Mutations in a minibinder against NuoE

The target was NADH-quinone oxidoreductase subunit NuoE.

Target sequence used: MAIEQILKNYHNENGNIISILQDIQDHYNFLPSYVLNLISRELKIPLSKIYSVATFYTQFSFNEKGKHIITVCDGTACHVKGGPLLRDYISTQLGIHPGETTEDKLFSLEEVSCLGCCAIAPVMIIDDKIHGSLTVRKVNKILNTVKKSEAAEEGSQ

Starting sequence of the binder: PFHFEEEMRMIHNKEEARLAYRRLLRMLERKKRLFKESGDKEYEEDVEDIEIFLDYLEKKFGVN

The predicted pose of the binder on its target:
């Protein structure tokens, strides 16, 4: 469906590669390699040109991201206050390392060098909300609340 | 009171995790009994924290 509409819209495509990639990312939330291969074949755009444009612009992602992105700080102030322990706990509970996404696509884990929130360290961001003064107990509650909310949504169909 | 982060710092491998797991199961039983006898919520919080830590040890080191 989405691919067919993209193909219809972009039969004259040399000036439209950025728009094609934007439409792909709006639909899929990333640039799946199989979609890029199909677009390359059907619109007769060299795959190398597609990837050159896609890698030049930072807005494009080649990795599927989870619905909830957890960002933890690994800066010096967070490190002293137990940030690495929280990262380790989160990684263990989700079964992923930083930069990875869970198999059910619910969570991605990311690290940044500084969140600018050292006064309330250790901190994490999830769903655009900053959670500070974290302990393992608080993190456990936050993760379980998100998991319960997702289970309720999935079962409501 | 139980301090999850301090325990994490003390455990670096599966053998240490196995020994800690056995110790913490006994501590868990003791804290449950103390809560039952006194009603003191500090013991109930310790029970919750120890249970969270035991689950963490199982997932990280494969001990039980």
């Amino acid at each position: 469906m989405a691919i067919e509409q993209i193909l219809k819209n972009y039969h004259n495509e040399n000036g439209n590669i950025i728009s094609i990639l934007q439409d792909i990312q709006d639909h899929y939330n990333f640039l799946p390699s199989y979609v890029l291969n199909l677009i390359s074949r059907e619109l007769k755009i060299p795959l190398s040109k597609i990837y050159s444009v896609a890698t030049f612009y930072t807005q494009f992602s080649f990795n599927e991201k989870g619905k909830h992105i957890i960002t933890v700080c690994d800066g010096t102030a967070c490190h002293v206050k137990g940030g690495p322990l929280l990262r380790d706990y989160i990684s263990t509970q989700l079964g992923i390392h930083p930069g990875e996404t869970t198999e059910d696509k619910l969570f991605s884990l990311e690290e940044v060098s500084c969140l600018g929130c050292c006064a309330i360290a250790p901190v994490m961001i999830i769903d655009d909300k900053i959670h500070g003064s974290l302990t393992v107990r608080k993190v456990n509650k936050i993760l379980n609340t998100v998991k319960k909310s997702e289970a309720a949504e999935e079962g409501s169909q | 009171p139980f301090h999850f982060e301090e325990e994490m710092r003390m455990i670096h491998n599966k053998e240490e995790a196995r020994l800690a797991y056995r110790r913490l199961l006994r501590m868990l039983e003791r804290k449950k009994r103390l809560f039952k006898e006194s009603g003191d919520k500090e013991y109930e919080e310790d029970v919750e924290d120890i249970e969270i830590f035991l689950d963490y040890l199982e997932k990280k080191f494969g001990v039980n």

Nothing here was measured, and every structure and outcome is a computed prediction.

Round 1 tried E5K/E48D on the binder, and predicted affinity fell sharply. E5, in helix 1, had rested against target L85 and hydrogen-bonded to the backbone of target V136, while E48, in helix 3, only grazed target R137 and K141. The mutant could not be placed reliably on the target. Lysine cannot accept a hydrogen bond as glutamate can, which may have mattered, but the effects of the two mutations were not separated.

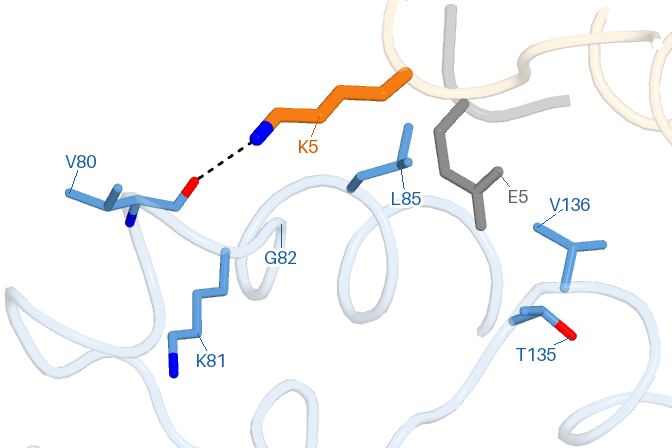
Binder mutation E5K near target G82, L85, T135 and V136, with the old side chain in gray, the new one in orange and target residues in blue. In every panel, a dashed line is a polar contact in that particular model; a bond that most other predictions lack is treated as absent in the text.

In round 2, R30E/K36R gave a better predicted binder and became the parent sequence for the following rounds. Both positions lie in helix 2, and neither kept a steady contact with the target before or after, so the contacts do not explain the gain.

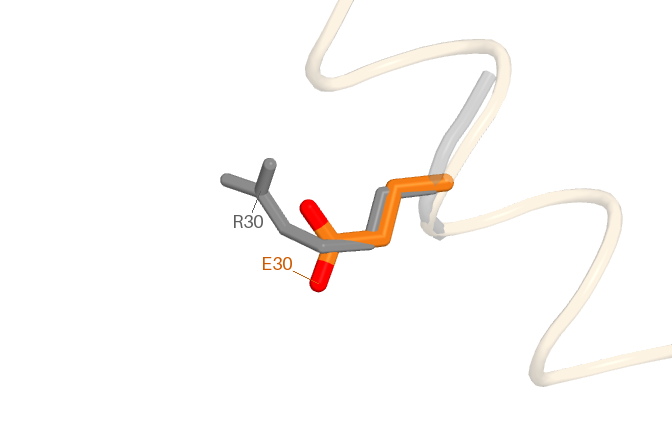
Binder mutation R30E, with no target residue near enough to be drawn.

Round 3 introduced K59E, which left the design much less likely to bind, by the model. K59, in helix 3, had only brushed target T92 and Q93, yet the mutant had no dependable binding position. Such faint contacts explain little, although a new negative charge may be unfavorable near the acidic target residue D88.

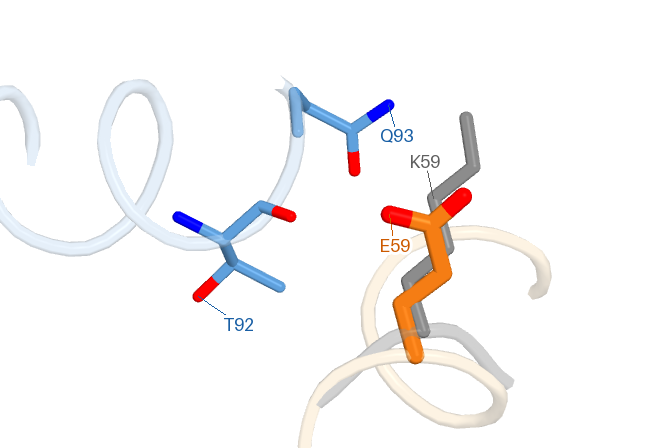
Binder mutation K59E beside target T92 and Q93.

With E5S, in round 4, the design was expected to be a far weaker binder. In this parent sequence E5 lay against target L85 without the earlier backbone hydrogen bond, and with serine no convincing complex formed. Serine may be too short to cover the leucine, or the position may need a negative charge.

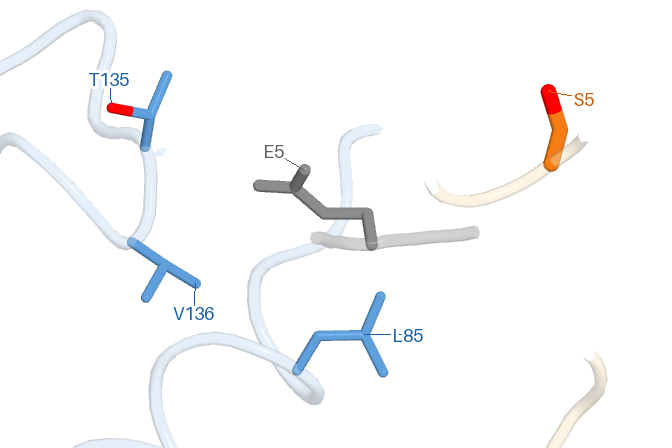
Binder mutation E5S overlaid on the parent's pose, with target L85, T135 and V136.

Round 5 combined E45D/K60S, both in helix 3, and predicted affinity dropped steeply. E45 had been at the fringe of target R137, whereas K60 had touched target D88 and T92 and formed a salt bridge with D88. The mutant's placement was uncertain. Serine cannot replace that charge pairing, a plausible cause that this round alone could not establish.

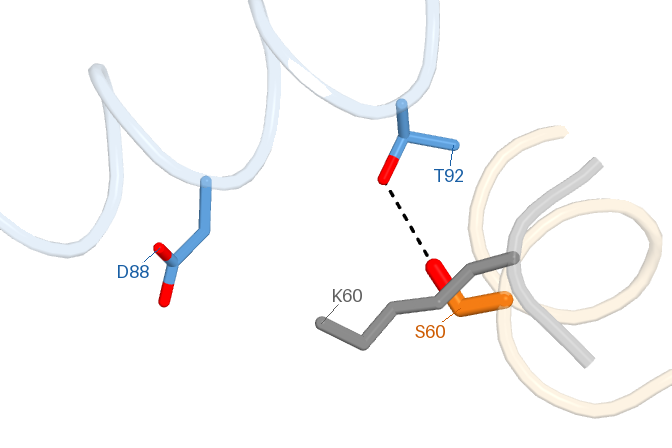
Binder mutation K60S with target D88 and T92.

D49E/Y56L, in round 6, made a much poorer predicted binder. In helix 3, D49 had formed a salt bridge with target R137, and Y56 had lain across target D88, Y89 and T92 while hydrogen-bonding to D88. No reliable complex emerged. Leucine lacks both the ring and the hydroxyl, and glutamate holds its charge farther out than aspartate, so either mutation could have spoiled the fit.

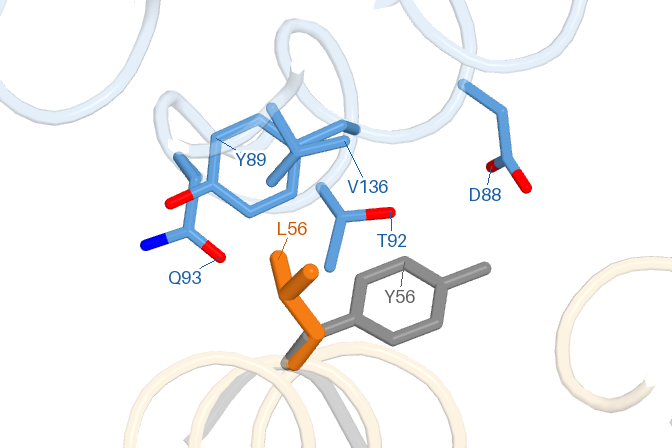
Binder mutation Y56L overlaid on the parent's pose, with target D88, Y89 and T92.

In round 7, I11V/E45D raised predicted affinity and was carried forward. Position 11, in a loop, had no lasting target contact with either side chain. D45 settled against target R137, which E45 had hardly reached, and binder E48 also came to rest on that arginine. A closer fit of acidic side chains around its positive charge may explain the gain, though I11V could have contributed. The result also made K60S the likelier cause of the loss in round 5.

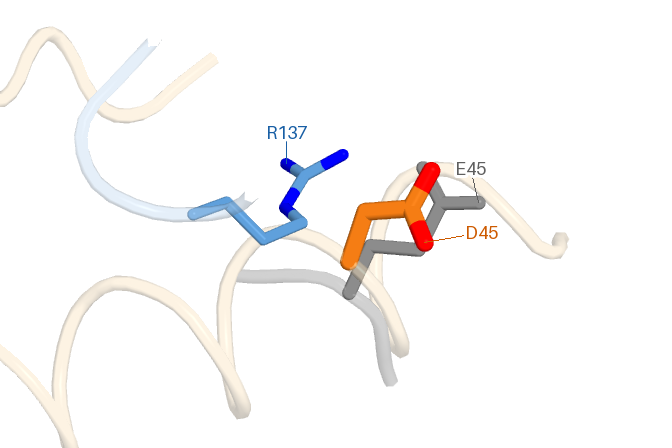
Binder mutation E45D next to target R137.

Round 8 tested F4V/E5D, and predicted affinity stayed about level, so the parent sequence was kept. F4, in helix 1, had leaned on target Y89 and V136, and the smaller valine held neither contact. D5 still touched target L85, added T135 and V136, and hydrogen-bonded to the V136 backbone. Binder M8 left target D88 for Y89 and V136. Gains and losses may have cancelled out.

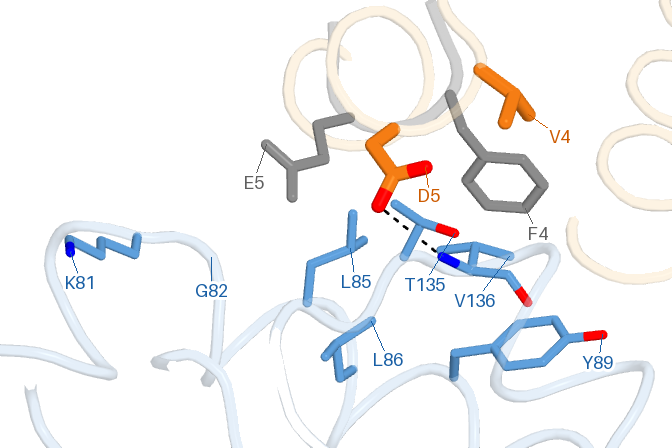
Binder mutations F4V/E5D among target L85, Y89, T135 and V136.

The round 9 mutant, F4Y/D49V, was expected to be a weaker binder. Y4 lost the phenylalanine's contacts, and V49 touched target R137 but could not form a salt bridge. Binder E5 gained contact with target T135 and V136, including the backbone hydrogen bond. Against that, binder M8 and E48 lost touch with target D88 and R137 respectively, and Y56 lost its hydrogen bond to D88. The losses apparently outweighed the gains, with neither mutation isolated as the cause.

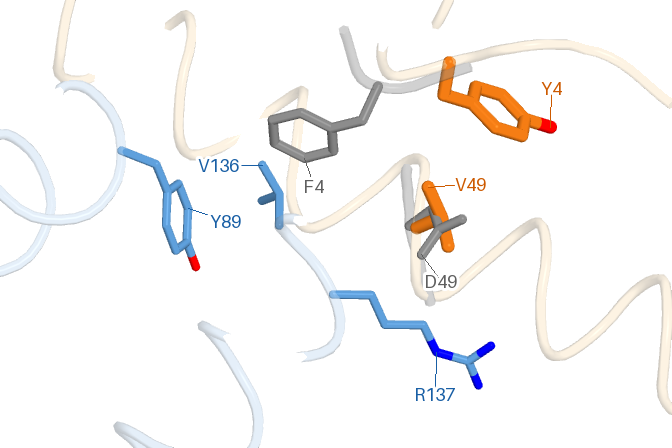
Binder mutations F4Y/D49V with target Y89, V136 and R137.

Round 10 made the single mutation R9V, and predicted affinity fell a long way. R9, in helix 1, had lain against target L85, and the mutant found no settled position. The long aliphatic stem of arginine may cover the leucine in a way valine cannot, and valine's branching near the backbone also suits a helix less well.

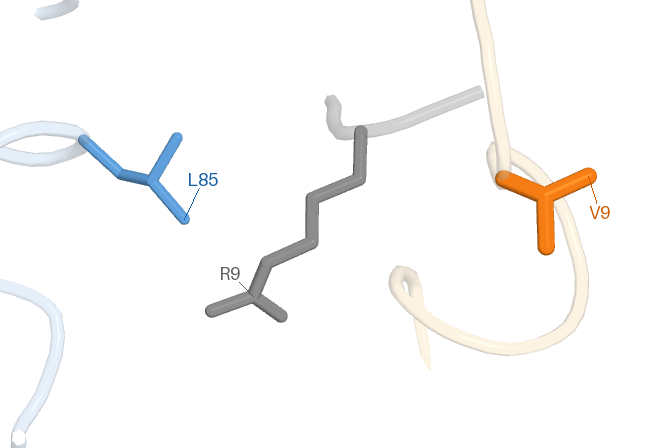
Binder mutation R9V overlaid on the parent's pose, with target L85.

After M8P/E48Q in round 11, the design was far less likely to bind, by the model. M8 had contacted target L85 and D88, and E48 had contacted target R137, but the mutant's contacts could not be assigned with confidence. Proline probably disturbed helix 1 as well as removing a long nonpolar side chain, though the lost charge at position 48 may share the blame.

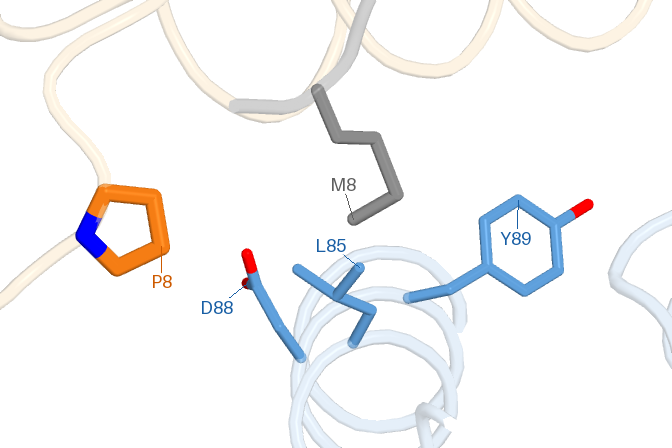
Binder mutation M8P overlaid on the parent's pose, with target L85, D88 and Y89.

In round 12, K60H alone produced a much poorer predicted binder. K60 had formed the salt bridge with target D88, and without it the complex was poorly defined. Histidine is shorter than lysine and mostly uncharged at neutral pH. Together with round 5, this suggested that the position needs a positive charge with enough reach to meet the aspartate.

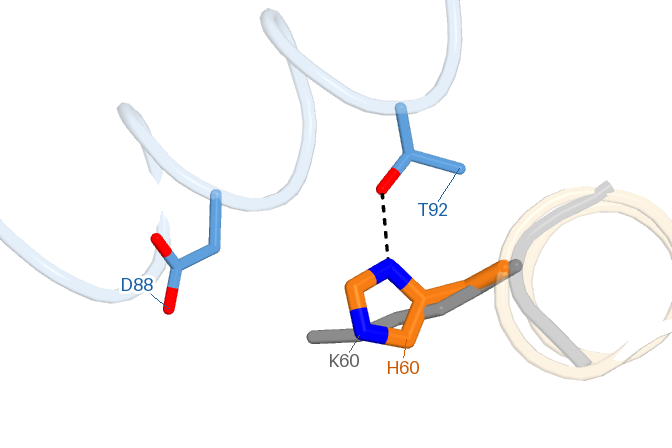
Binder mutation K60H beside target D88 and T92.

Round 13 tried E48A, which lowered predicted affinity. Alanine did not keep the glutamate's contact with target R137, and binder I52, a helical turn away, lost its contact with that arginine too. E48 may therefore help hold R137 where other binder residues can reach it.

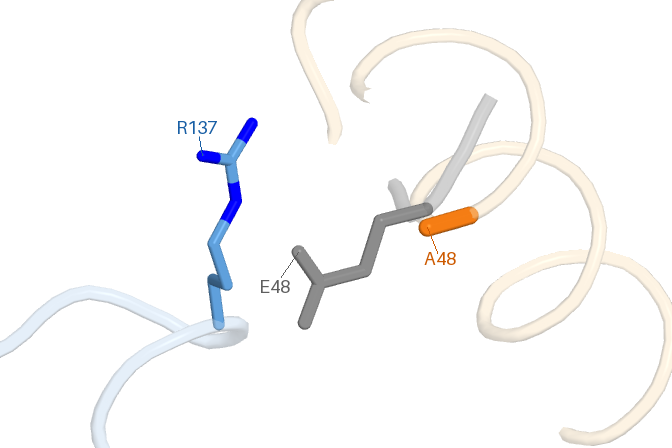
Binder mutation E48A with target R137.

D45L/Y56F followed in round 14 and was expected to be a weaker binder. L45 still touched target R137, but offered no opposite charge. F56 stayed against target Y89 and T92 while losing both the contact and the hydrogen bond with target D88. Each mutation removed a polar group facing a charged target residue, which suggests that nonpolar contact was not enough at one or both sites.

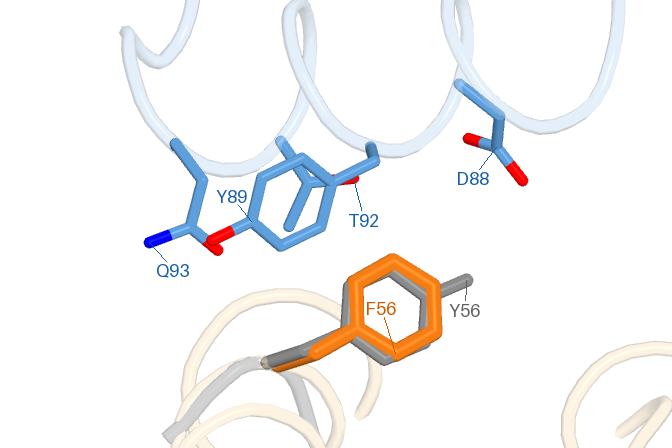
Binder mutation Y56F with target D88, Y89, T92 and Q93.

In round 15, E48Q/K60I sent predicted affinity far down. The parent sequence had E48 against target R137 and K60 paired with target D88, and the mutant gave no trustworthy arrangement. Both charges were removed at once. Since single mutations at each position had already been unfavorable, both may have contributed.

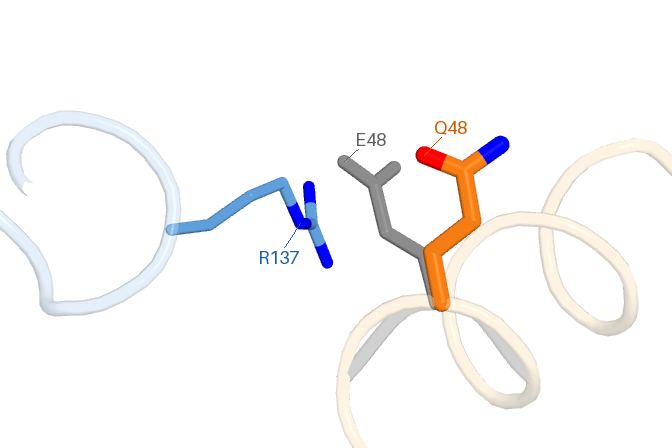
Binder mutation E48Q overlaid on the parent's pose, with target R137.

Round 16 tested F4M/D49F, and the result was much less likely to bind, by the model. F4 had contacted target Y89 and V136, and D49 had paired with target R137. Where the mutant would sit was unclear. As in round 9, a nonpolar residue at position 49 ruled out the salt bridge, a reasonable explanation, although the effect of methionine at position 4 remained unknown.

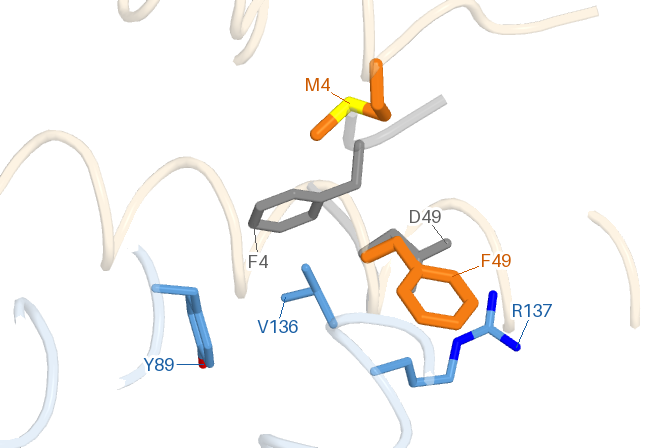
Binder mutations F4M/D49F overlaid on the parent's pose, with target Y89, V136 and R137.

M8L/R9L, in round 17, yielded a far poorer predicted binder. Both original residues had lain against target L85, with M8 also touching target D88, and the mutant could not be positioned with any certainty. Hydrophobic character alone thus seemed insufficient here. The longer, more flexible methionine and arginine may fit around L85 better than two leucines.

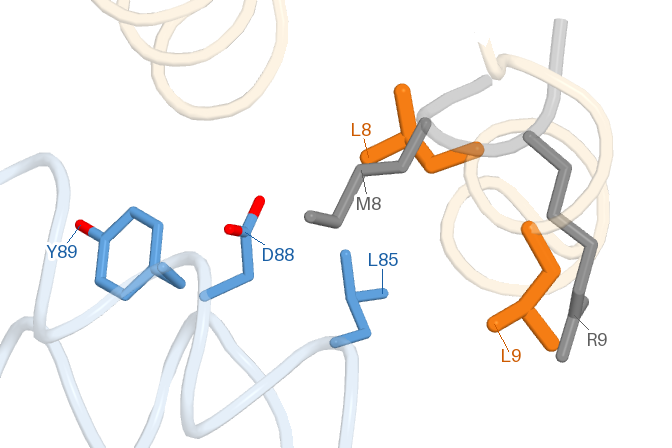
Binder mutations M8L/R9L near target L85, D88 and Y89.

Round 18 brought F4H/K59R and a large fall in predicted affinity. F4 had sat against target Y89 and V136, and in this parent sequence K59 hydrogen-bonded to target Q93. The mutant had no well-defined interface. Polar histidine may suit the nonpolar patch poorly, or the bulkier head of arginine may not fit beside Q93, and the round could not distinguish these.

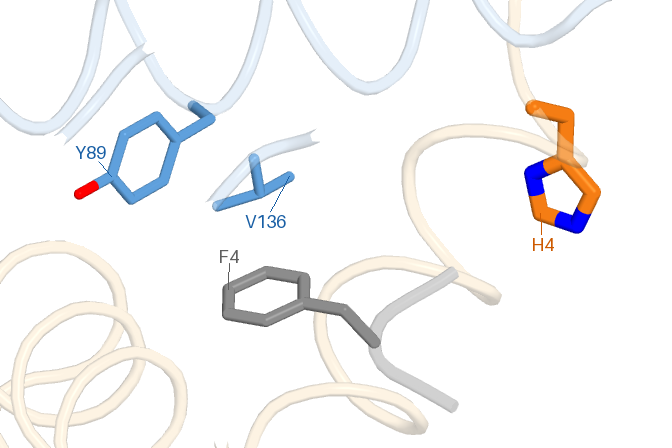
Binder mutation F4H overlaid on the parent's pose, with target Y89 and V136.

In round 19, F4L was expected to be a much stronger binder and was kept. L4 retained the contact with target V136 and gave up the one with Y89. Binder M8 moved from target D88 to Y89, and binder E5 gained contact with V136 and a hydrogen bond to its backbone. Leucine may be small enough to let helix 1 settle while still reaching V136, which valine had not done. Similar shifts in E5 or M8 had appeared in rounds 8 and 9 without a net gain, so keeping a contact at position 4 may also matter.

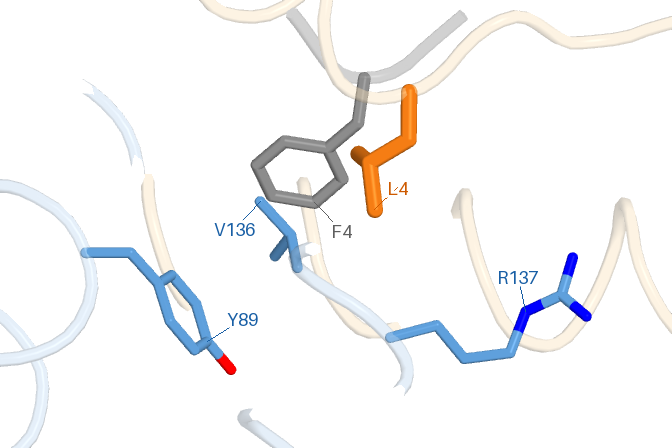
Binder mutation F4L with target Y89, V136 and R137.

The best design overall came from round 19 and carried F4L/I11V/R30E/K36R/E45D. It was a far better predicted binder than the starting sequence, and its interface was modelled with confidence.

Final sequence: PFHLEEEMRMVHNKEEARLAYRRLLRMLEEKKRLFRESGDKEYEDDVEDIEIFLDYLEKKFGVN

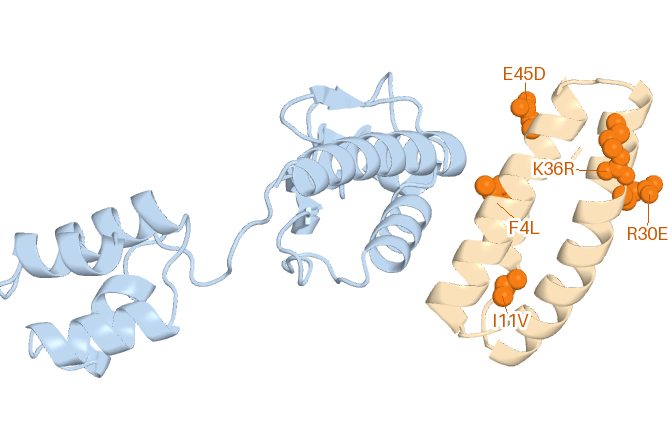
The whole final complex, with the target in pale blue, the binder in pale orange and the side chains that differ from the start as orange spheres.

Taken together, the predictions favored a binder whose helix 1 covers the largely nonpolar patch of target L85, Y89 and V136. Leucine was the best residue tried at binder position 4, and the only improvement traced to a single mutation. Beside it, they favored an acidic residue at position 5 to hydrogen-bond to the V136 backbone, and the long, flexible M8 and R9 over L85.

On helix 3, the predictions favored complementary charges. In the final design, binder D45 and D49 formed salt bridges with target R137, while E48 touched R137 and paired with target K141. Binder K60 paired with target D88, and Y56 offered a hydroxyl to D88 and a ring to target Y89 and T92. Binder I52 lay against target Y89, R137 and N140, and binder D55 hydrogen-bonded to target Q93, though neither position was mutated.

The clearest things to avoid, each predicted from a single mutation, were serine at binder position 5, valine at 9, alanine at 48, glutamate at 59 and histidine at 60. The predictions also went against replacing M8, D49 or Y56, but that evidence came only from paired mutations and is less certain.